# Designing a minibinder against HypA

The target is the hydrogenase maturation factor HypA, from unclassified Nitrospinota.

Target sequence: MHELSIVQNILEIAESEARKNNAAKIIKVWLKIGEMSGVVADSITFCFEALKSNTIARDAELLIDHVPLTGRCKNCGNNFQISNYIFKCNTCNNTDIEIISGRELFVDELEVE

Starting binder sequence: MRRLLVYFPWHLELREVSKEEARRVAEEMIEMSRRGEGSLFFYKDRDGNPVLELEFREKDEEGNESLIIINLVLNSEGEFHVVYMKFPLPKN

Folding the sequences together gives this model.
Amino acid sequence: MHELSIVQNILEIAESEARKNNAAKIIKVWLKIGEMSGVVADSITFCFEALKSNTIARDAELLIDHVPLTGRCKNCGNNFQISNYIFKCNTCNNTDIEIISGRELFVDELEVE
Amino acid sequence: MRRLLVYFPWHLELREVSKEEARRVAEEMIEMSRRGEGSLFFYKDRDGNPVLELEFREKDEEGNESLIIINLVLNSEGEFHVVYMKFPLPKN
């Protein structure tokens, strides 16, 4: 289950950045998750709650901005939401699709004390 | 309270692969797991797509360590996709 490994990485990033800025405590962590990753927000939240207790983020709230996977058909110009890893225009059925959003995957901001 | 802008991006790539390439990718993933070079998982995602996943860590030539996750996904139309995710670990 990759969400556990991802959350370990998130906590390492958050603690490293907070310590660089002489913070004693992390209050909020903002995470941006694009749908292309297949990362499940509820699973990330569960793992975060389970792993945060021995860190300076032990009282932190995790806030997730989920970014849908969208594409633009290069044949007809239609913009549409891509689901289930099916890269096919819902208007003309062409498969030459440019990804517009959903690749986002990063720790965005922290709130610290 | 202070807000810190982090913007610690992870790298994500996705590509469709042929059945022949999917077989080669799967075989390599399984072999890496057999050599103890990563953790292998098989599951269905929330849409019911079968996923073969390999998780491992690697160091580059400069000693920077990253978590790598590779997913081989079969969608409902029988098409294979490889999703490559790279999560750099912060330096001490």
């Amino acid at each position: 289950m990759h969400e556990l490994s991802i959350v370990q990485n998130i906590l390492e990033i958050a603690e490293s950045e907070a310590r660089k800025n002489n913070a004693a405590k992390i209050i909020k962590v903002w995470l941006k998750i694009g749908e292309m990753s297949g990362v499940v927000a509820d699973s990330i939240t569960f793992c975060f709650e389970a792993l945060k207790s021995n860190t300076i983020a032990r009282d932190a709230e995790l806030l997730i901005d989920h970014v849908p996977l969208t594409g633009r058909c290069k044949n007809c110009g239609n913009n549409f939401q891509i689901s289930n890893y099916i890269f096919k225009c819902n208007t003309c059925n062409n498969t030459d699709i440019e990804i517009i959003s959903g690749r986002e995957l990063f720790v965005d901001e922290l709130e610290v004390e | 309270m202070r807000r810190l802008l982090v913007y610690f991006p992870w790298h994500l790539e996705l590509r469709e692969v042929s059945k022949e390439e999917a077989r080669r990718v799967a075989e390599e993933m399984i072999e890496m797991s057999r050599r103890g070079e990563g953790s292998l998982f098989f599951y269905k995602d929330r849409d019911g797509n079968p996923v073969l996943e390999l998780e491992f860590r690697e160091k580059d030539e400069e000693g920077n360590e990253s978590l790598i996750i590779i997913n081989l996904v079969l969608n409902s139309e029988g098409e294979f996709h490889v999703v490559y995710m790279k999560f750099p670990l912060p330096k001490n």

All structures and binding outcomes here are computed, and none has been measured.

## 1. What does M1G+W10T+V73I do to the binder?

Computed binding goes up, and this mutant becomes the working design. Binder Trp10 lies against target Ile10, Ile13, Leu31 and the Leu105–Val107 stretch. The smaller Thr10 keeps only Leu105, hydrogen-bonding to its backbone. Gly1 gives up most of methionine's packing, while Ile73 still meets target Tyr85. With packing lost, the contacts do not readily explain the gain.

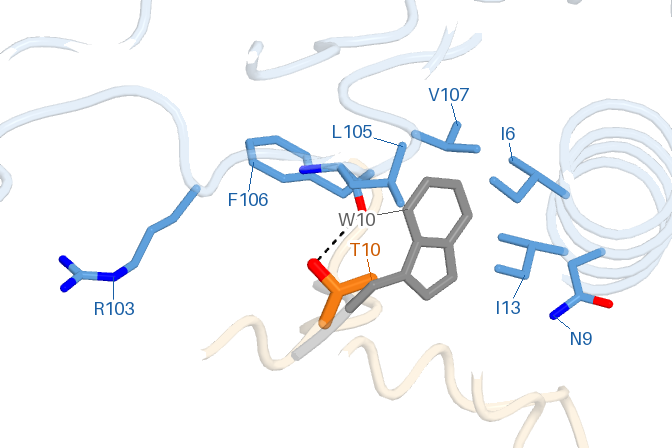
W10T near target Ile13, Leu105 and Val107, with the old side chain gray, the new one orange and target residues blue. Only one of the repeated predictions is pictured each time, with dashes for its possible hydrogen bonds; the text counts only contacts that most of the models share.

## 2. How does F8V+E55M+E79Y compare?

It is a far poorer predicted binder. In the binder's loop, Val8 reaches target Ile13 but loses Glu17. On its fourth strand, Met55 cannot make glutamate's hydrogen bonds to target Ser5 and the His2 backbone, a plausible cost. Tyr79 finds no lasting partner.

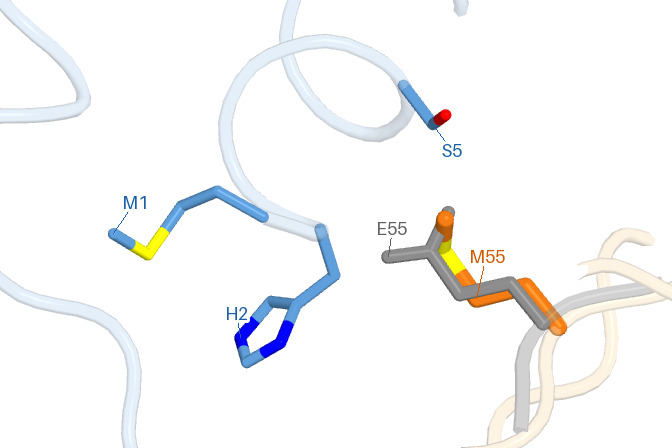
E55M beside target His2 and Ser5.

## 3. What happens with T10S+E55K?

The calculation disfavors it. Binder Ser10 keeps the hydrogen bond to target Leu105 but, lacking threonine's methyl group, loses the packing. Lys55 reverses a charge, still bonding to target Ser5 but no longer to the His2 backbone. Either loss could matter.

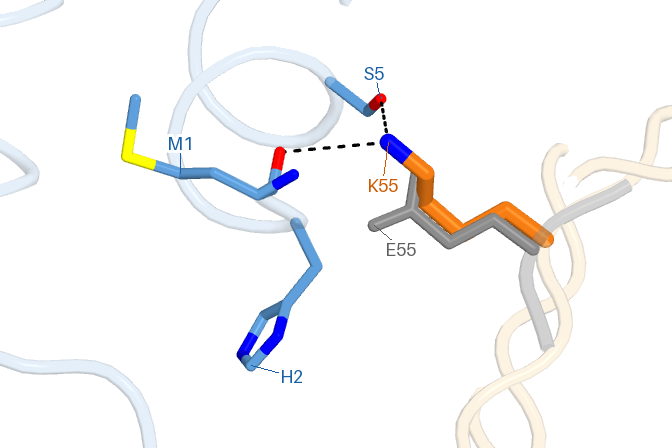
E55K beside target His2 and Ser5.

## 4. And with R2K+R46Y+E55D?

Computed binding goes down. Binder Lys2 retains backbone pairing with target Val112 but loses arginine's bond to Asn21, and Tyr46 makes no stable contact. Asp55 keeps the negative charge yet reaches only target Ser5, losing His2, so length may count here as well as charge.

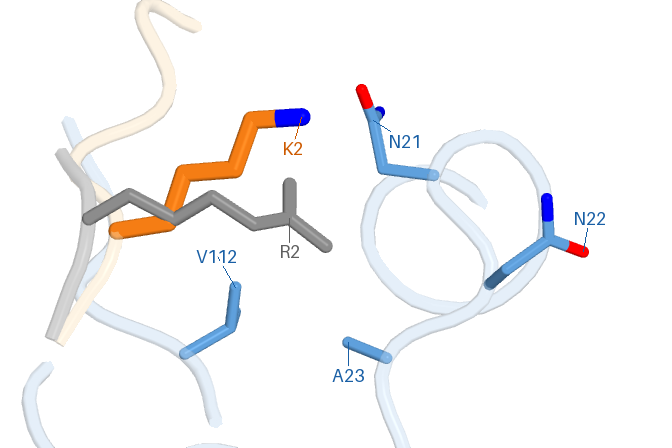
R2K near target Asn21 and Val112.

## 5. Where does F8Y+L12I+P90R leave us?

With a poorer predicted binder. Binder Tyr8 adds a hydrogen bond to target Glu17, and Ile12 keeps leucine's partners. The clearest loss is near the binder's tail: Pro90 rests on the target helix at Glu12, Ile13 and Ser16, whereas the flexible Arg90 holds only Ser16.

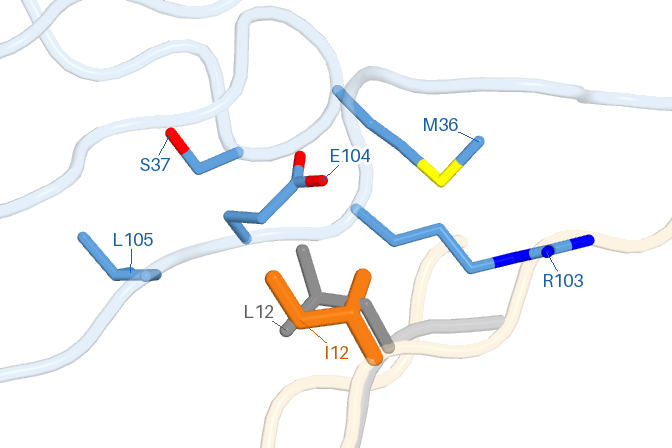
L12I beside target Met36, Ser37 and Arg103.

## 6. What about R46E+D47E?

Computed binding is essentially unchanged, so the working design stays. In this binder loop, Glu46 settles against target Val40, which arginine only grazes. Glu47 bonds to the backbone of target Asn84 but sits near the like-charged Glu35. Gains and costs may cancel.

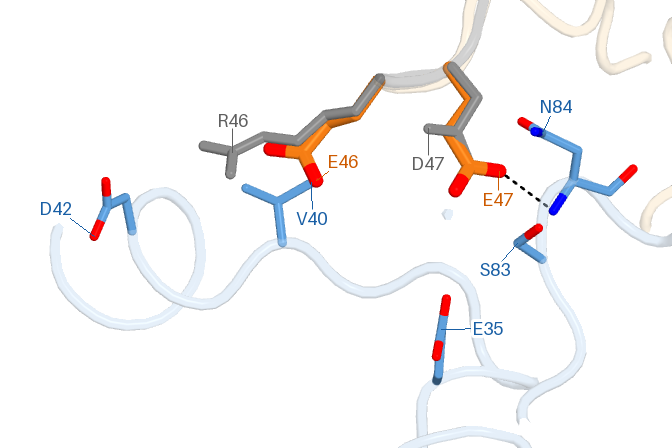
D47E+R46E near target Glu35, Val40 and Asn84.

## 7. How does R46E+F87M fare?

It is favored by the calculation, and both replacements enter the working design. Binder Glu46 again meets target Val40. On the binder's sixth strand, Met87 keeps target Ile6 and Asn9 and trades Ile13 for Leu105. A flexible hydrophobic chain may fit between helix and strand better than a rigid ring, though F87M is not tested alone.

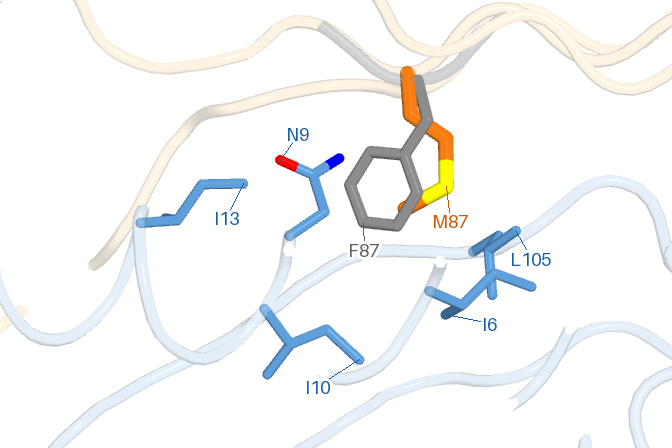
F87M among target Ile6, Asn9, Ile13 and Leu105.

## 8. What comes of V6N+E77W+P88S?

Computed binding falls sharply. Polar Asn6 keeps the binder's backbone pairing with target Asp108 but loses valine's hydrophobic contacts with Val107 and Leu110. Trp77 forfeits a salt bridge to target Lys88, and Ser88 lacks the backbone bond that Pro88 makes to target Asn9. All three could contribute.

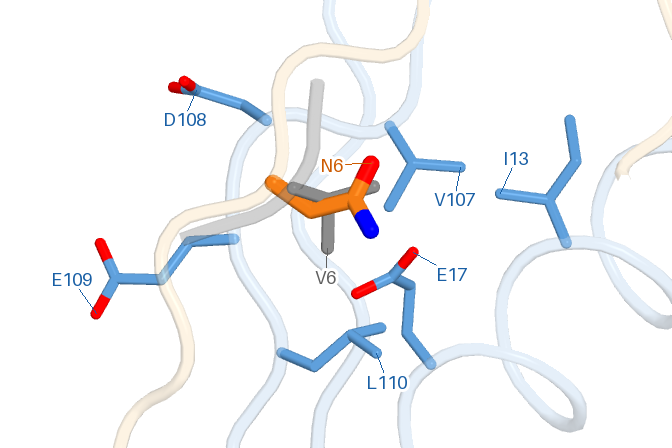
V6N near target Glu17, Val107, Asp108 and Leu110.

## 9. What is the effect of L5Q+T10V+E53R?

The calculation strongly disfavors it. Binder Gln5 gains a hydrogen bond to target Glu109, but Val10, with no hydroxyl, loses the one to Leu105. Arg53 still touches target His2 without glutamate's hydrogen bonds. A long, positive side chain may be ill suited so near the target's amino terminus.

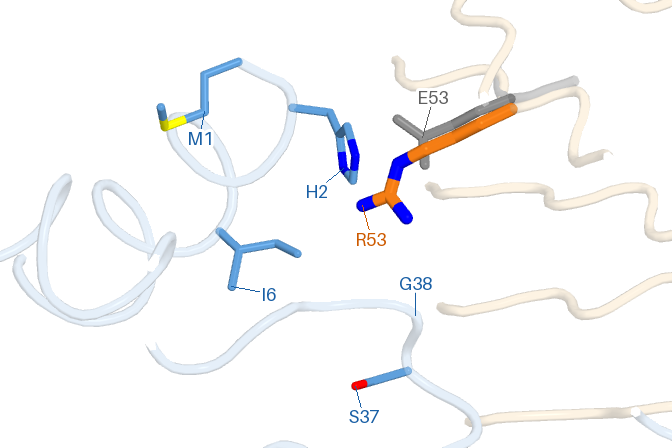
E53R near target Met1, His2 and Ile6.

## 10. How about L12N+I73V+P88A?

This mutant is a much poorer predicted binder. On the binder's second strand, Asn12 hydrogen-bonds to target Arg103 but leaves Met36 and Ser37, suggesting that the site prefers a hydrophobic group. Val73 keeps target Tyr85. Ala88, like serine before it, loses the backbone bond to target Asn9.

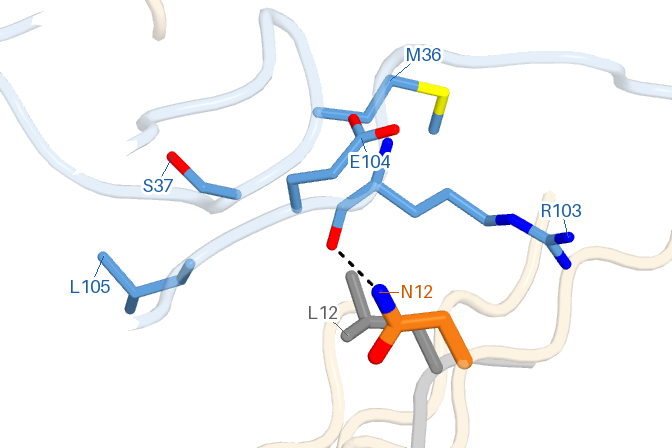
L12N beside target Met36, Ser37 and Arg103.

## 11. What does F8Y+L12I+E53S bring?

Computed binding goes up, and the working design takes all three replacements. Binder Tyr8 rests on target Ile13, and Ile12 on Met36 and Arg103. Little Ser53 keeps a hydrogen bond to target His2, and binder Phe41 now contacts target Met1 and His2, perhaps because there is more room. The same F8Y+L12I pair accompanies P90R in mutant 5, which points toward positions 53 and 90, although the background also differs.

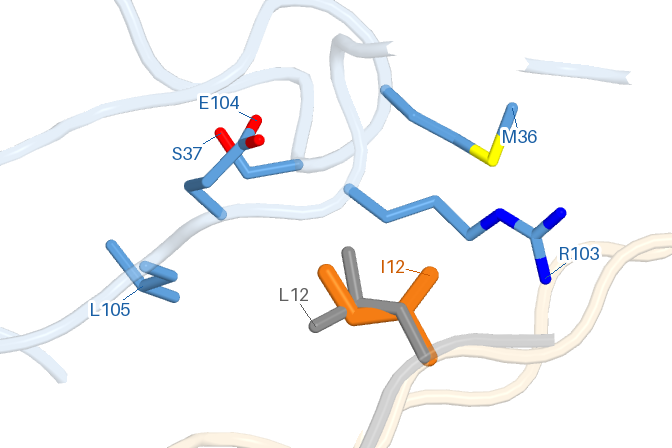
L12I near target Met36, Arg103 and Leu105.

## 12. What follows from L14A+F41W+L89I?

The calculation shows no clear preference, and nothing is carried forward. Binder Ala14 keeps target Met36 but loses Tyr85, Phe87 and Ile99. Trp41 keeps target Met1 and His2, while Ile89 drifts from Asn9. New contacts from binder Val6 and Tyr8 may compensate.

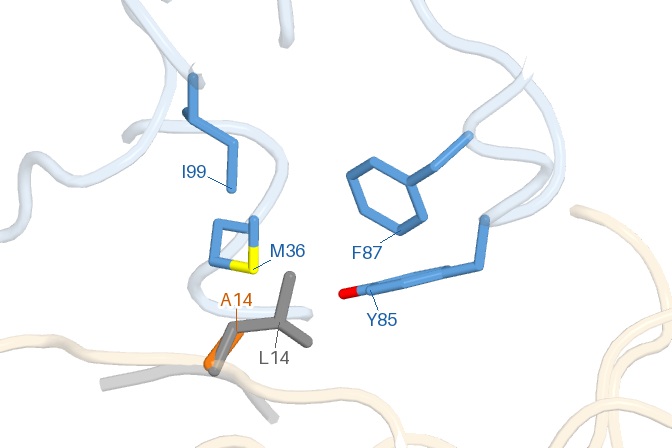
L14A facing target Met36, Tyr85, Phe87 and Ile99.

## 13. How does F41Y+L67Q+I69L turn out?

Computed binding drops steeply. Binder Tyr41 and Leu69 keep their partners. On the fifth strand, Gln67 exchanges leucine's packing on target Ser5 and Ile6 for hydrogen bonds to Ser5 and Asn9. Binder Ser53 and Glu55 also lose their bonds to target His2, so the polar newcomer may unsettle the whole patch.

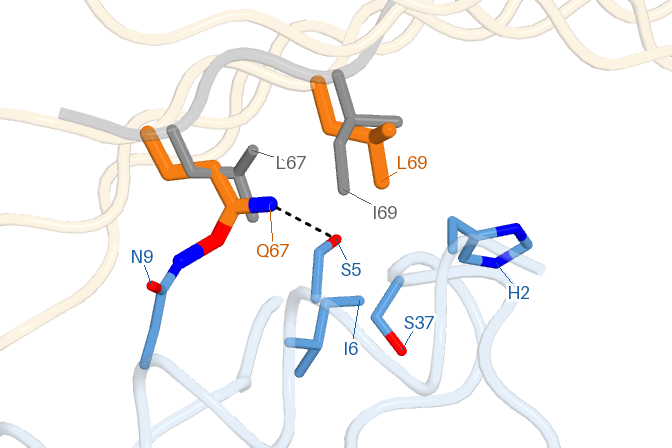
L67Q+I69L near target His2, Ser5, Ile6 and Asn9.

## 14. What do we get from Y43F+D45E+I73M?

About the same computed binding, so the working design stands. Binder Phe43 lies closer to target Met1 and His2. Glu45 only brushes target Tyr85, and Met73 covers that ring as isoleucine does, though binder Asn75 loses its packing there.

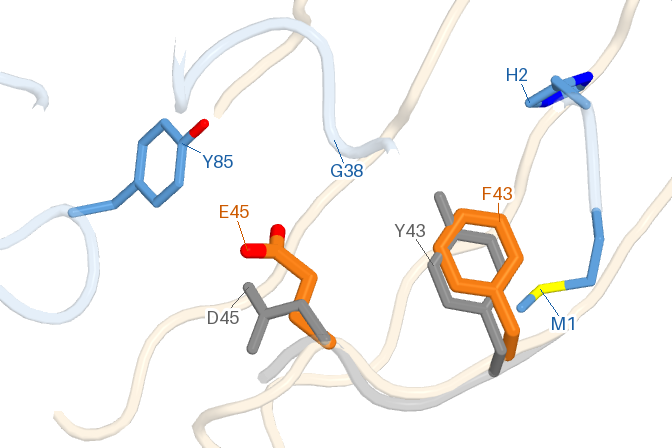
Y43F+D45E near target Met1, His2 and Tyr85.

## 15. And from R2S+N49S+R57Y?

Computed binding hardly moves, and the replacements are set aside. Binder positions 49 and 57 have only glancing contacts to lose. Ser2 gives up the bond to target Asn21 but preserves backbone pairing with Val112. Arginine thus looks dispensable, which shifts suspicion in mutant 4 toward its other replacements.

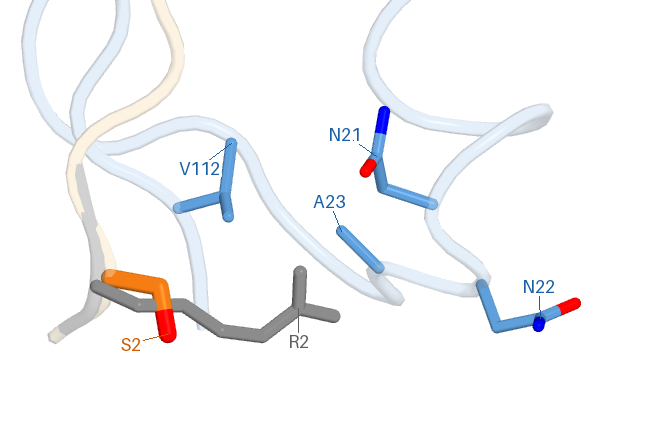
R2S near target Asn21 and Val112.

## 16. How does G1H+L14V+E55Y perform?

It is disfavored by the calculation. Binder His1 adds contacts with target Ile27, Glu111 and Glu113. Val14 keeps only target Met36, but alanine does likewise without an overall penalty. That leaves Tyr55 the likelier cause: its ring packs on the target helix but loses the hydrogen bond to Ser5, and binder Ser53 loses its bond to His2.

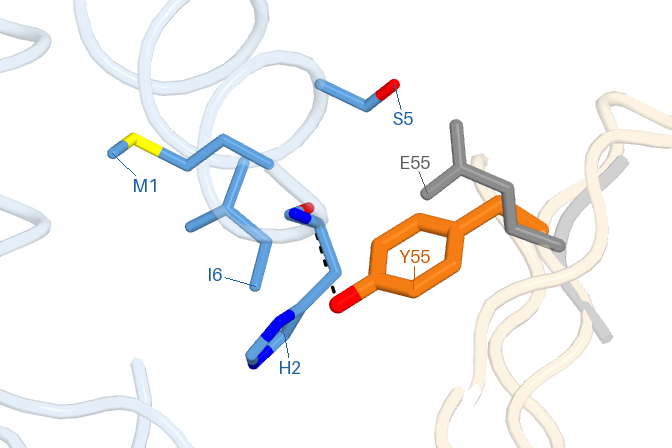
E55Y beside target His2, Ser5 and Ile6.

## 17. What is the result of M32R+D47E+H81F?

Computed binding stays roughly level, and the working design is retained. Position 32, on the binder's helix, makes no lasting target contact either way. Phe81 meets target Tyr85 and Phe87 just as histidine does. Glu47 adds contacts at target Ser83 and Asn84 but remains near the negative Glu35.

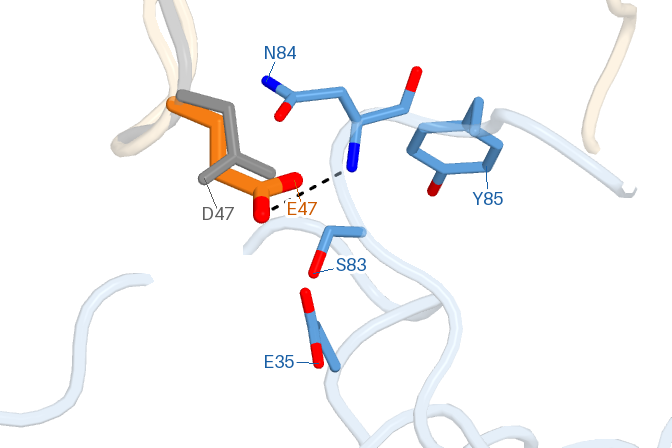
D47E near target Glu35, Ser83 and Asn84.

## 18. What does D47L+P90Y do?

Computed binding goes down. Binder Leu47 removes the like-charge pairing with target Glu35, but also the hydrogen bond to Asn84. Tyr90 bonds to target Asn9 and Ser16 and loses Glu12. As with arginine, giving up proline's rigidity may cost more than new hydrogen bonds repay.

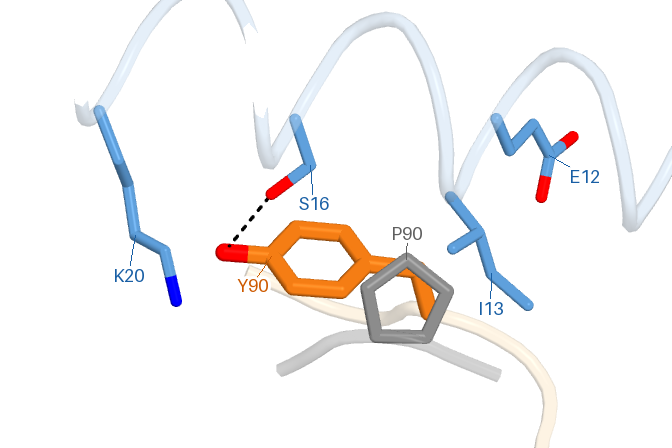
P90Y beside target Glu12, Ile13 and Ser16.

## What does this target want from a binder?

The best design is mutant 11, carrying M1G+F8Y+W10T+L12I+R46E+E53S+V73I+F87M. It is a far better predicted binder than the start, and its interface is modelled with confidence.

Final binder sequence: GRRLLVYYPTHIELREVSKEEARRVAEEMIEMSRRGEGSLFFYKDEDGNPVLSLEFREKDEEGNESLIIINLILNSEGEFHVVYMKMPLPKN

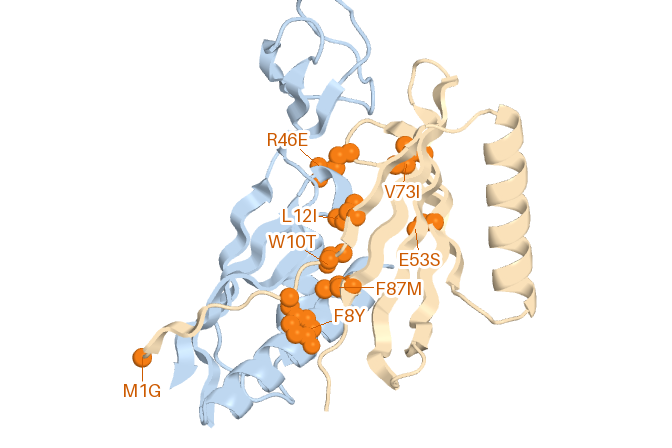
The whole final complex, with the target pale blue, the binder pale orange and side chains that differ from the start as orange spheres.

Because replacements come in groups, preferences at single positions are inferences. Along the target's Leu105–Val112 strand, the predictions favor backbone pairing through binder Arg2, Leu4 and Val6, with a hydrophobic side chain at 6. Threonine at 10 offers target Leu105 both a hydroxyl and a methyl group.

At the target's first helix, they favor small, polar Ser53 and full-length Glu55 for hydrogen bonding around target His2 and Ser5. Binder Leu67, Ile69 and Met87 supply hydrophobic cover for target Ile6, with an aromatic ring at 8 against Ile13 and prolines at 88 and 90. Elsewhere, they favor hydrophobic side chains at binder 12 and 73, against target Met36 and Tyr85, and accept either acidic residue at 47.

The predictions disfavor mutants that put polar amides at binder 6, 12 or 67, put arginine at 53, or replace Glu55, Pro88 or Pro90. In these models, an extra hydrogen bond seldom makes up for lost hydrophobic packing.